The target is a bacterial cupin type-2 domain-containing protein.

Target sequence: MRHVVSMEELIWKPFSVENSNGYEFQFGVVASDFTNAYSVDYVRVAPGGYSPVHIDPDNHAFYFMSGAGTVTIAGKVHAVGPGSIVKIPFGALHSIENTGQEYLVFMTIYDPPRSRG

Starting antibody Fv, numbered sequentially along each chain: VH: EVQLQESGPSLVKPSQTLSLTCSVTGDSVTNDYWSWIRKFPGNKLEYMGYILPSGRTHYHPSLKSRISITRDTSKNQYYLQLNSVTTEDTATYYCASEFSMVWGAGTTVTVSS VL: DIVLTQSPATLSVTPGDSVSLSCRASQSISFELHWYQQKSHESPRLLIKYSSIRESGIPSRFSGSGSGTDFTLSINSVETEDFGMYFCQQTYTGNQTFGGGTKLEIK

Predicted starting complex, target first:
Amino acid sequence: MRHVVSMEELIWKPFSVENSNGYEFQFGVVASDFTNAYSVDYVRVAPGGYSPVHIDPDNHAFYFMSGAGTVTIAGKVHAVGPGSIVKIPFGALHSIENTGQEYLVFMTIYDPPRSRG
Amino acid sequence: EVQLQESGPSLVKPSQTLSLTCSVTGDSVTNDYWSWIRKFPGNKLEYMGYILPSGRTHYHPSLKSRISITRDTSKNQYYLQLNSVTTEDTATYYCASEFSMVWGAGTTVTVSS
Amino acid sequence: DIVLTQSPATLSVTPGDSVSLSCRASQSISFELHWYQQKSHESPRLLIKYSSIRESGIPSRFSGSGSGTDFTLSINSVETEDFGMYFCQQTYTGNQTFGGGTKLEIK
Repeated sequence: MRHVVSMEELIWKPFSVENSNGYEFQFGVVASDFTNAYSVDYVRVAPGGYSPVHIDPDNHAFYFMSGAGTVTIAGKVHAVGPGSIVKIPFGALHSIENTGQEYLVFMTIYDPPRSRG
Repeated sequence: EVQLQESGPSLVKPSQTLSLTCSVTGDSVTNDYWSWIRKFPGNKLEYMGYILPSGRTHYHPSLKSRISITRDTSKNQYYLQLNSVTTEDTATYYCASEFSMVWGAGTTVTVSS
Repeated sequence: DIVLTQSPATLSVTPGDSVSLSCRASQSISFELHWYQQKSHESPRLLIKYSSIRESGIPSRFSGSGSGTDFTLSINSVETEDFGMYFCQQTYTGNQTFGGGTKLEIK
């Protein structure tokens, strides 16, 4: 297990689900080689990018690192940027838009952990 | 409670633009993804696109060259424009919300000369 | 686009029968599958969201199950008001799609 890894060493992979516009992932930044209690991915959304309205089968949290955007949760639109923390409970409808001119970059933490592809 | 109501012409001639209005009550047109869906004769449903809270739009690729979805926040309405219609665009058109999952009653549009 | 295949196309039953309607997705959509009922000249009525969550006001005789690619809507003891069209919808992608529908009709 490597103890220290930089984001620049990892490969951004496109989100495979159609019409998630401009989504890319660095999967398994923290994964089962370290813990089975949670997992962590990095996500970036290109300028003009967005997600569908959806729910997920886990609790997950976002920590926004750069860029500007919105998170819509339970029908309310919230501005996000560097330092924003967003908590998405299991079953909560949500979506994300990049409203800025740069990549919107965030860490996402999953409980229970997601399987790394 | 969110309610949606479609309005517009029931008959449009080929090559013209189909224009429909959705009036939204019980929520702001900026608080959801507001969509248009149509049902063809024979009960086939097609998802056409939506307008996001930011005002950005998403369109089904097959319609992208002809479709426009816009809104007027002061009237709490959003709109469909479909250019260069043909008889194949004859359908019942619905407006719908993505978060609340509510549909309007639908309006039937016939495209014929 | 994700294809949703509903079967059977038509289901003829007597009130009191219990039935199951199938919706199969061409690829995994997790649990983002919704069931609607539509009667003639009415707006679609949401029955079940996210595979198994019954919408408020929907009778308990309706239930849903499944995940991934295979989904089922079950109706215990069909009532006369239940006849009509049933269709599934996936919202896993922004290019949402619908099944072709199942017509539930009186035998």

All structures and effects on binding described here come from computation, not experiment.

## Trial 1: heavy-chain Y33T

In CDR-H1, Y33 packs against target V53 and S95 and hydrogen-bonds to S95 and the S51 backbone. Grafting Y33T onto the starting design loosens its predicted grip, and the swap is dropped. No reliable pose emerges, probably because threonine is too short to reach these partners.

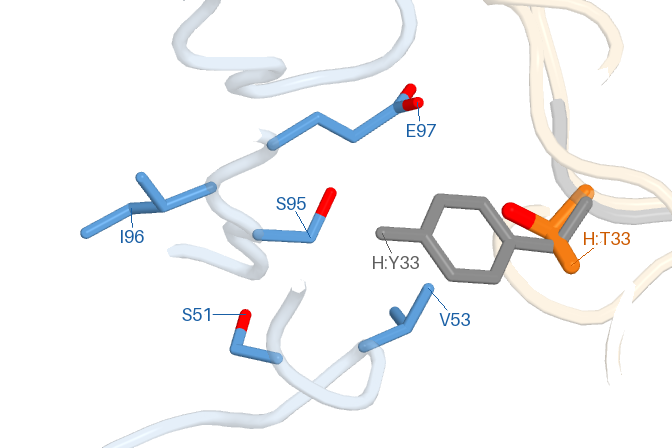
Heavy-chain Y33T laid onto the earlier pose near target S51, V53 and S95, with the old side chain gray, the new one orange and target residues blue. The close-ups each come from a single predicted structure, whose polar contacts are dashed; a bond that most other predictions lack is treated as absent in the text.

## Trial 2: heavy-chain E98V

E98, in CDR-H3, rests against target V53. As a variant of the starting design, E98V is a weaker predicted binder and is set aside. The complex cannot be modelled with confidence. Valine would seem to suit a nonpolar neighbor, so glutamate may supply something beyond this contact.

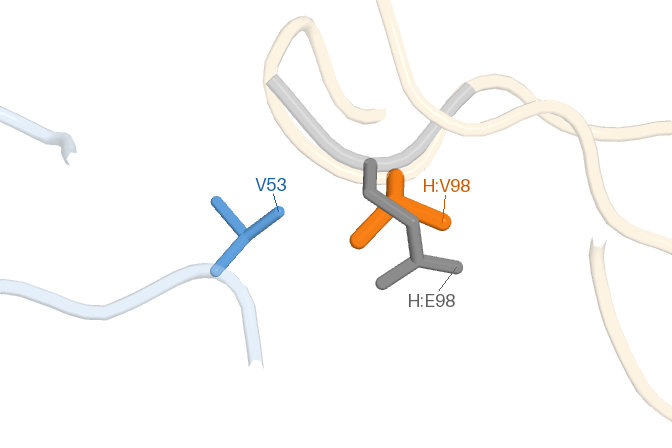
Heavy-chain E98V laid onto the earlier pose beside target V53.

## Trial 3: heavy-chain Y33G

This swap removes the side chain that meets target S51, V53 and S95. When Y33G is introduced, predicted binding weakens, and tyrosine stays. Again there is no dependable pose, consistent with a need for a large residue here.

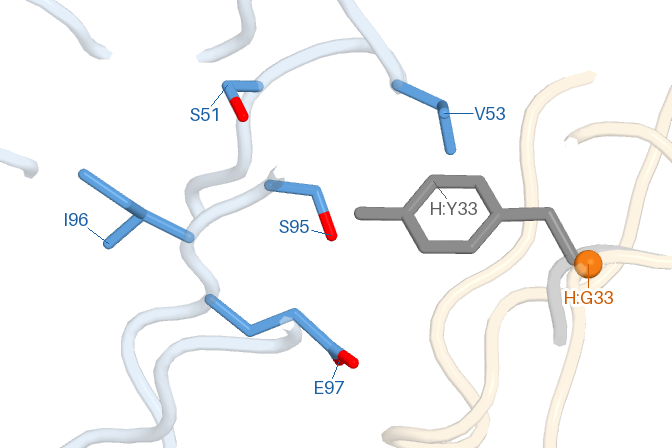
Heavy-chain Y33G laid onto the earlier pose near target S51, V53 and S95.

## Trial 4: light-chain Y50F

Light-chain Y50, in CDR-L2, lies against target I55 and L93. With Y50F, predicted affinity improves greatly, and this variant becomes the current lead. Phenylalanine keeps the same partners, although light-chain G94 loses its backbone hydrogen bond to target E18. The nonpolar patch likely prefers a ring without a hydroxyl, which is costly to bury unpaired.

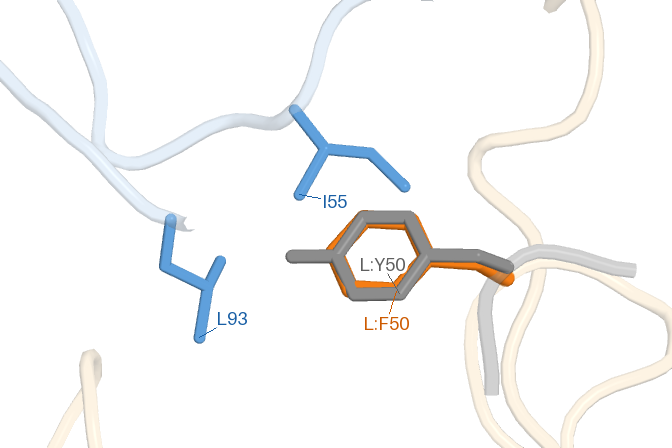
Light-chain Y50F with target I55 and L93.

## Trial 5: light-chain T91N

T91, in CDR-L3, has no stable contact with the target. Predicted binding under T91N is about the same, and the swap is not kept. Asparagine only grazes target P52 and V53. Heavy-chain R56 shifts its backbone partner from target N98 to G48 and meets target Y50, while light-chain F31 leaves target I55. These changes may offset one another.

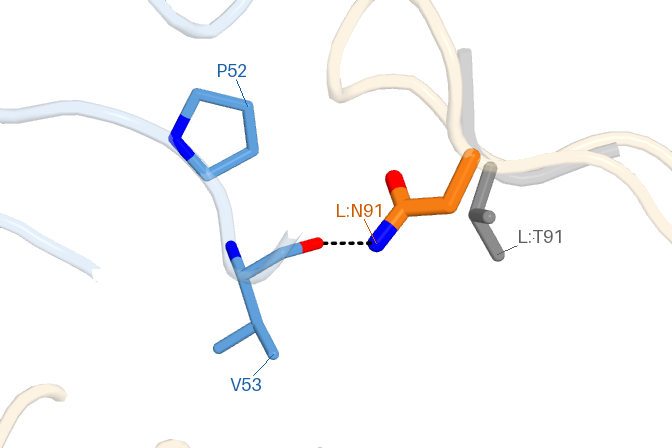
Light-chain T91N with target P52 and V53.

## Trial 6: heavy-chain Y50K

Heavy-chain Y50, in CDR-H2, packs against the target's own Y50. Grafting Y50K onto the current lead tightens its predicted grip, and the swap joins light-chain Y50F. Lysine still touches the target ring, and heavy-chain Y33 now does too. A slimmer, flexible side chain may let that ring settle closer to Y33.

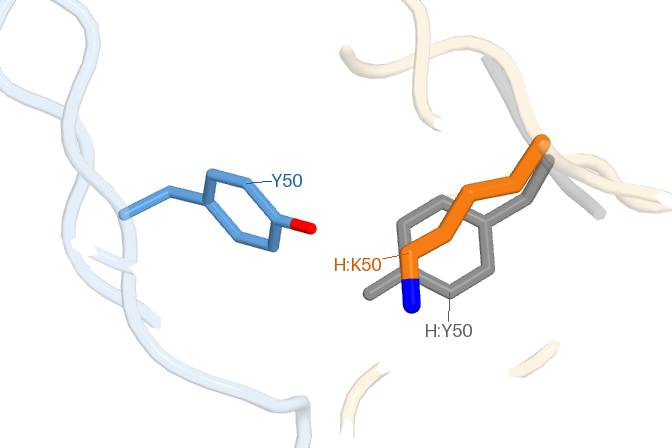
Heavy-chain Y50K with target Y50.

## Trial 7: heavy-chain T57L

T57, in CDR-H2, makes no lasting target contact. As a variant of the current lead, T57L is predicted to bind about equally well and is not adopted. Leucine likewise finds no partner, which probably explains the result. Neighboring heavy-chain R56 gains packing with target Y50 and a salt bridge to target E97, without evident benefit.

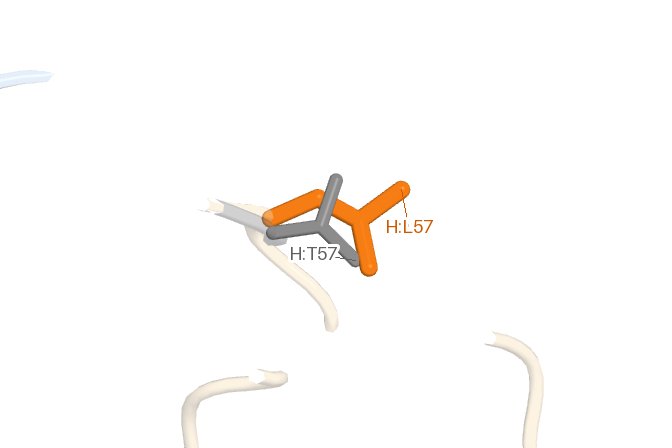
Heavy-chain T57L, with no target residue close enough to be drawn.

## Trial 8: heavy-chain F99M

F99, in CDR-H3, sits against target V53, T72, L93, H94 and S95. When F99M is introduced, predicted binding weakens sharply, so phenylalanine is retained. No trustworthy pose is found. Methionine is also hydrophobic, which suggests that this surface needs the breadth and rigidity of a ring.

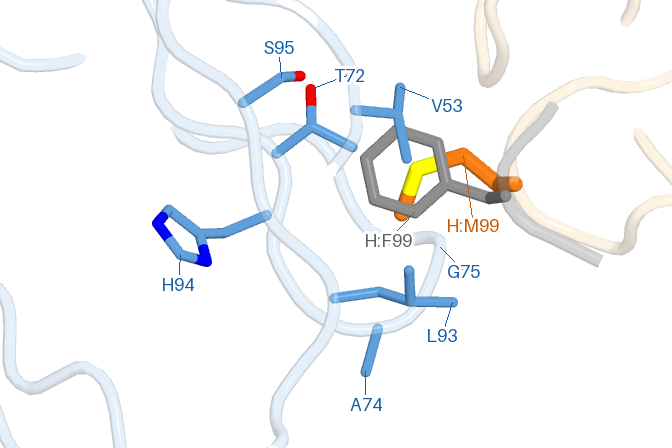
Heavy-chain F99M near target V53, T72, L93, H94 and S95.

## Trial 9: heavy-chain R56K

In the current lead, R56 of CDR-H2 leans on target G48. With R56K, predicted affinity is maintained, and the lead is unchanged. Lysine touches target G48 and Y50. Either long, basic side chain appears adequate here.

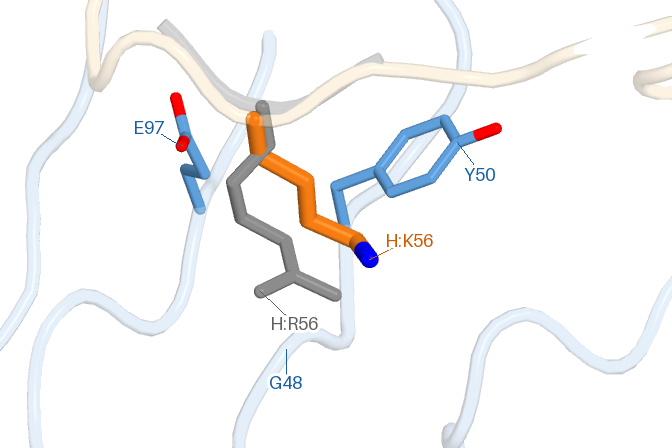
Heavy-chain R56K with target G48, Y50 and E97.

## Trial 10: light-chain E32I

E32, in CDR-L1, lightly brushes target V53, H54 and I55. Predicted binding under E32I is impaired, and the swap is rejected. Isoleucine holds no steady contact, and heavy-chain S54 loses its backbone hydrogen bond to target E97. The shorter, branched side chain may reach the target poorly.

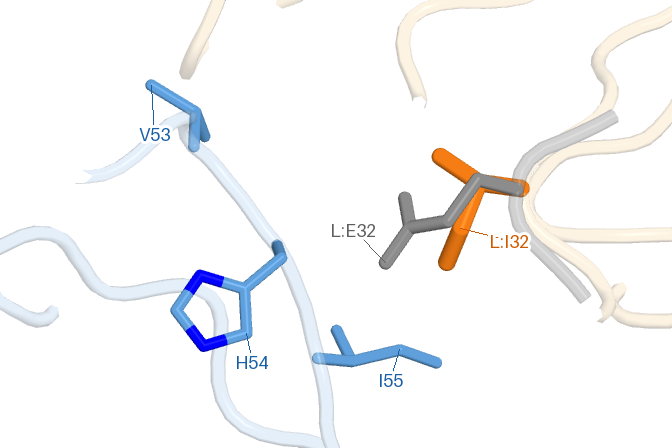
Light-chain E32I near target V53, H54 and I55.

## Trial 11: heavy-chain Y33F

Y33 now packs against target Y50, V53 and S95 while hydrogen-bonding to S95 and the S51 backbone. Grafting Y33F onto the current lead loosens its predicted grip, and tyrosine remains. Phenylalanine preserves the packing but loses the hydrogen bonds. Together with the threonine and glycine variants, this suggests that the ring seats the binder and positions a useful hydroxyl.

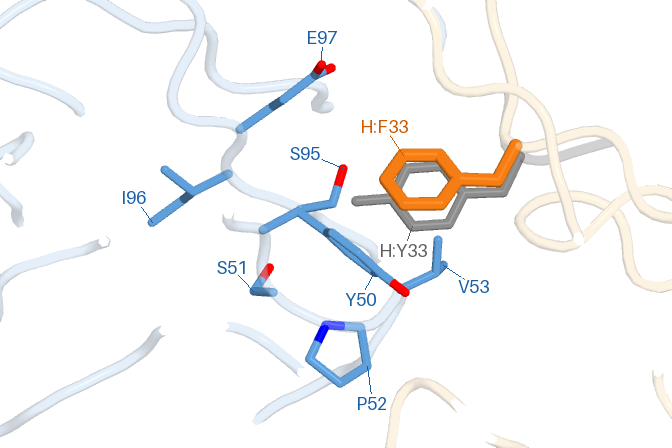
Heavy-chain Y33F with target Y50, S51, V53 and S95.

## Trial 12: heavy-chain E98F

This swap puts a ring where glutamate meets target V53. As a variant of the current lead, E98F is a much weaker predicted binder and is discarded. Its placement on the target is uncertain. Since the smaller valine also fares poorly, crowding alone is an unlikely explanation.

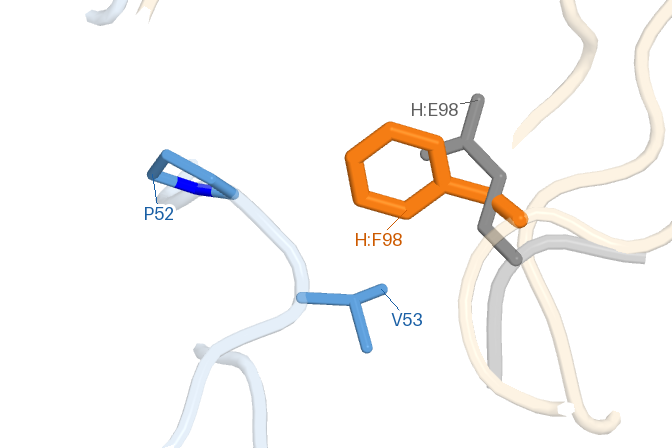
Heavy-chain E98F laid onto the earlier pose near target P52 and V53.

## Trial 13: light-chain E32F

The glutamate replaced here skims target V53, H54 and I55. When E32F is introduced, predicted binding is essentially unchanged, and the swap is not carried forward. Phenylalanine packs against target H54. Compared with isoleucine, this suggests that staying within reach of the target matters more than negative charge.

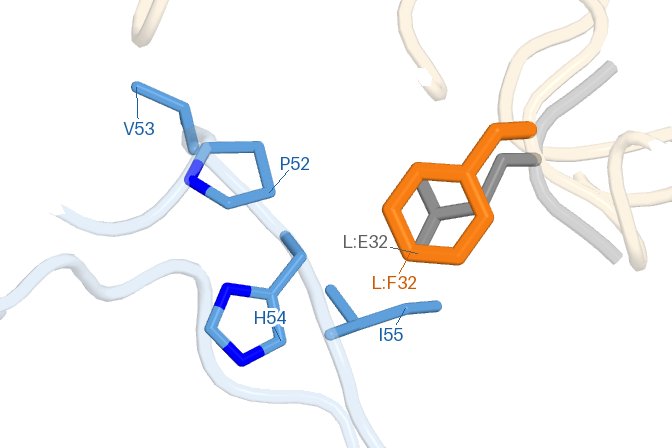
Light-chain E32F with target V53, H54 and I55.

## Trial 14: light-chain T93F

In the current lead, T93 of CDR-L3 has no consistent target contact. With T93F, predicted affinity improves, and the swap is added to the lead. The ring nestles against target F15, S20, N21, Y23 and P52, probably filling space that threonine leaves empty. Hydrogen bonds form from the light-chain G94 backbone to target N21 and from heavy-chain N31 to the target G75 backbone, while the bond between heavy-chain H58 and target Y50 disappears.

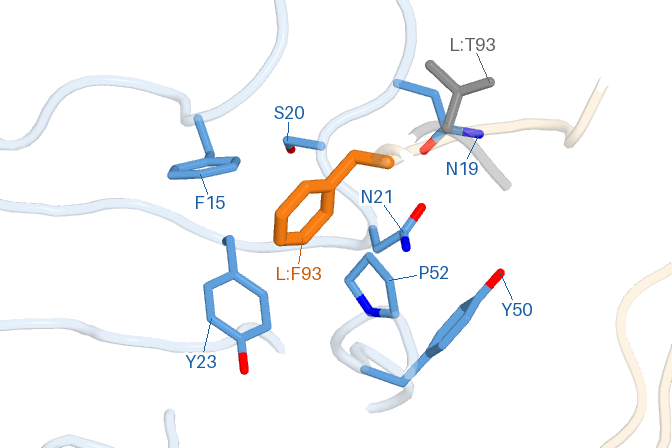
Light-chain T93F with target F15, S20, N21, Y23 and P52.

## Trial 15: heavy-chain P53T

P53, in CDR-H2, rests on target V77. Predicted binding under P53T is preserved, and proline stays. Threonine keeps that contact and hydrogen-bonds to target E97 through its backbone and side chain. Heavy-chain Y33 also reaches E97, but heavy-chain N31 releases target G75. The new bonds may merely repay that loss and the cost of displacing water.

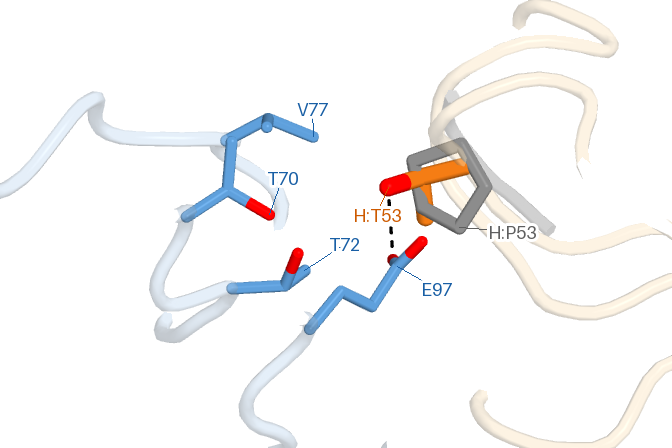
Heavy-chain P53T with target V77 and E97.

## Trial 16: heavy-chain L52Y

L52, in CDR-H2, packs against target Y50 and E97. Grafting L52Y onto the current lead greatly loosens its predicted grip, and the swap is abandoned. No convincing pose results. Tyrosine is probably too bulky for the space leucine occupies.

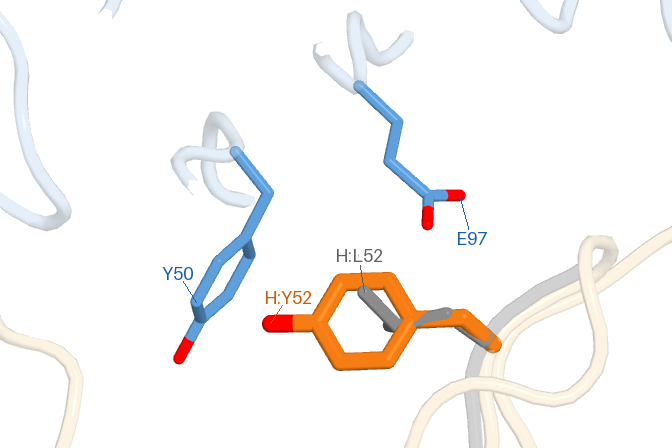
Heavy-chain L52Y laid onto the earlier pose near target Y50 and E97.

## Trial 17: heavy-chain E98L

Leucine here replaces the glutamate beside target V53. As a variant of the current lead, E98L is a much weaker predicted binder and is not kept. Like valine and phenylalanine, it yields no reliable pose. Glutamate's charge or polarity may support the loop's shape, though its target contact does not reveal why it matters.

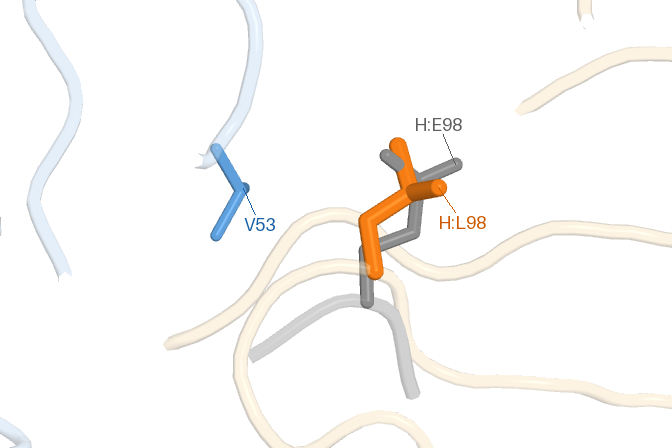
Heavy-chain E98L laid onto the earlier pose beside target V53.

## The final design

The best design combines light-chain Y50F, heavy-chain Y50K and light-chain T93F. It is predicted to bind far better than the starting design, with a confidently modelled interface.

Final sequence: VH: EVQLQESGPSLVKPSQTLSLTCSVTGDSVTNDYWSWIRKFPGNKLEYMGKILPSGRTHYHPSLKSRISITRDTSKNQYYLQLNSVTTEDTATYYCASEFSMVWGAGTTVTVSS VL: DIVLTQSPATLSVTPGDSVSLSCRASQSISFELHWYQQKSHESPRLLIKFSSIRESGIPSRFSGSGSGTDFTLSINSVETEDFGMYFCQQTYFGNQTFGGGTKLEIK

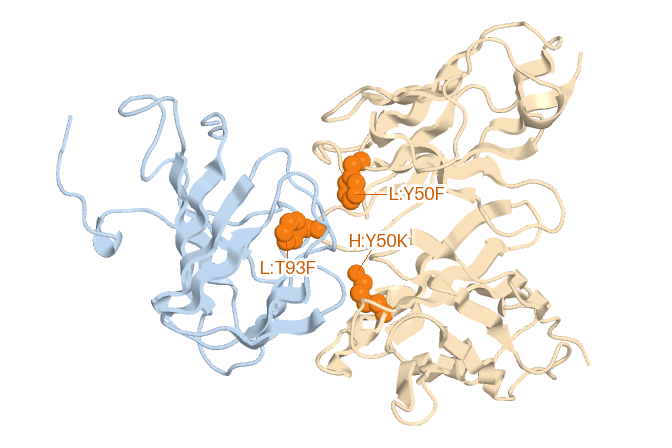
The final complex, with the target pale blue, the binder pale orange and side chains that differ from the start as orange spheres.

## What the target wants

The predictions favor aromatic rings around target V53 and its neighbors. Heavy-chain position 33 calls for tyrosine, whose hydroxyl reaches target S51 and S95. Phenylalanine is favored at heavy-chain 99, against target V53, T72 and L93 to S95; at light-chain 50, against target I55 and L93; and at light-chain 93, against target F15, Y23 and P52.

The modelled interface also prefers glutamate at heavy-chain 98 and leucine at heavy-chain 52. Lysine outperforms tyrosine at heavy-chain 50, although its own target contact is not evident in the final model. Heavy-chain 53, 56 and 57 and light-chain 91 tolerate the swaps tried without predicted gain, even when new polar contacts appear.

The predictions argue against shrinking heavy-chain Y33 or removing its hydroxyl, making heavy-chain E98 hydrophobic, replacing heavy-chain F99 with a flexible side chain, putting a bulky ring at heavy-chain 52, and placing isoleucine at light-chain 32.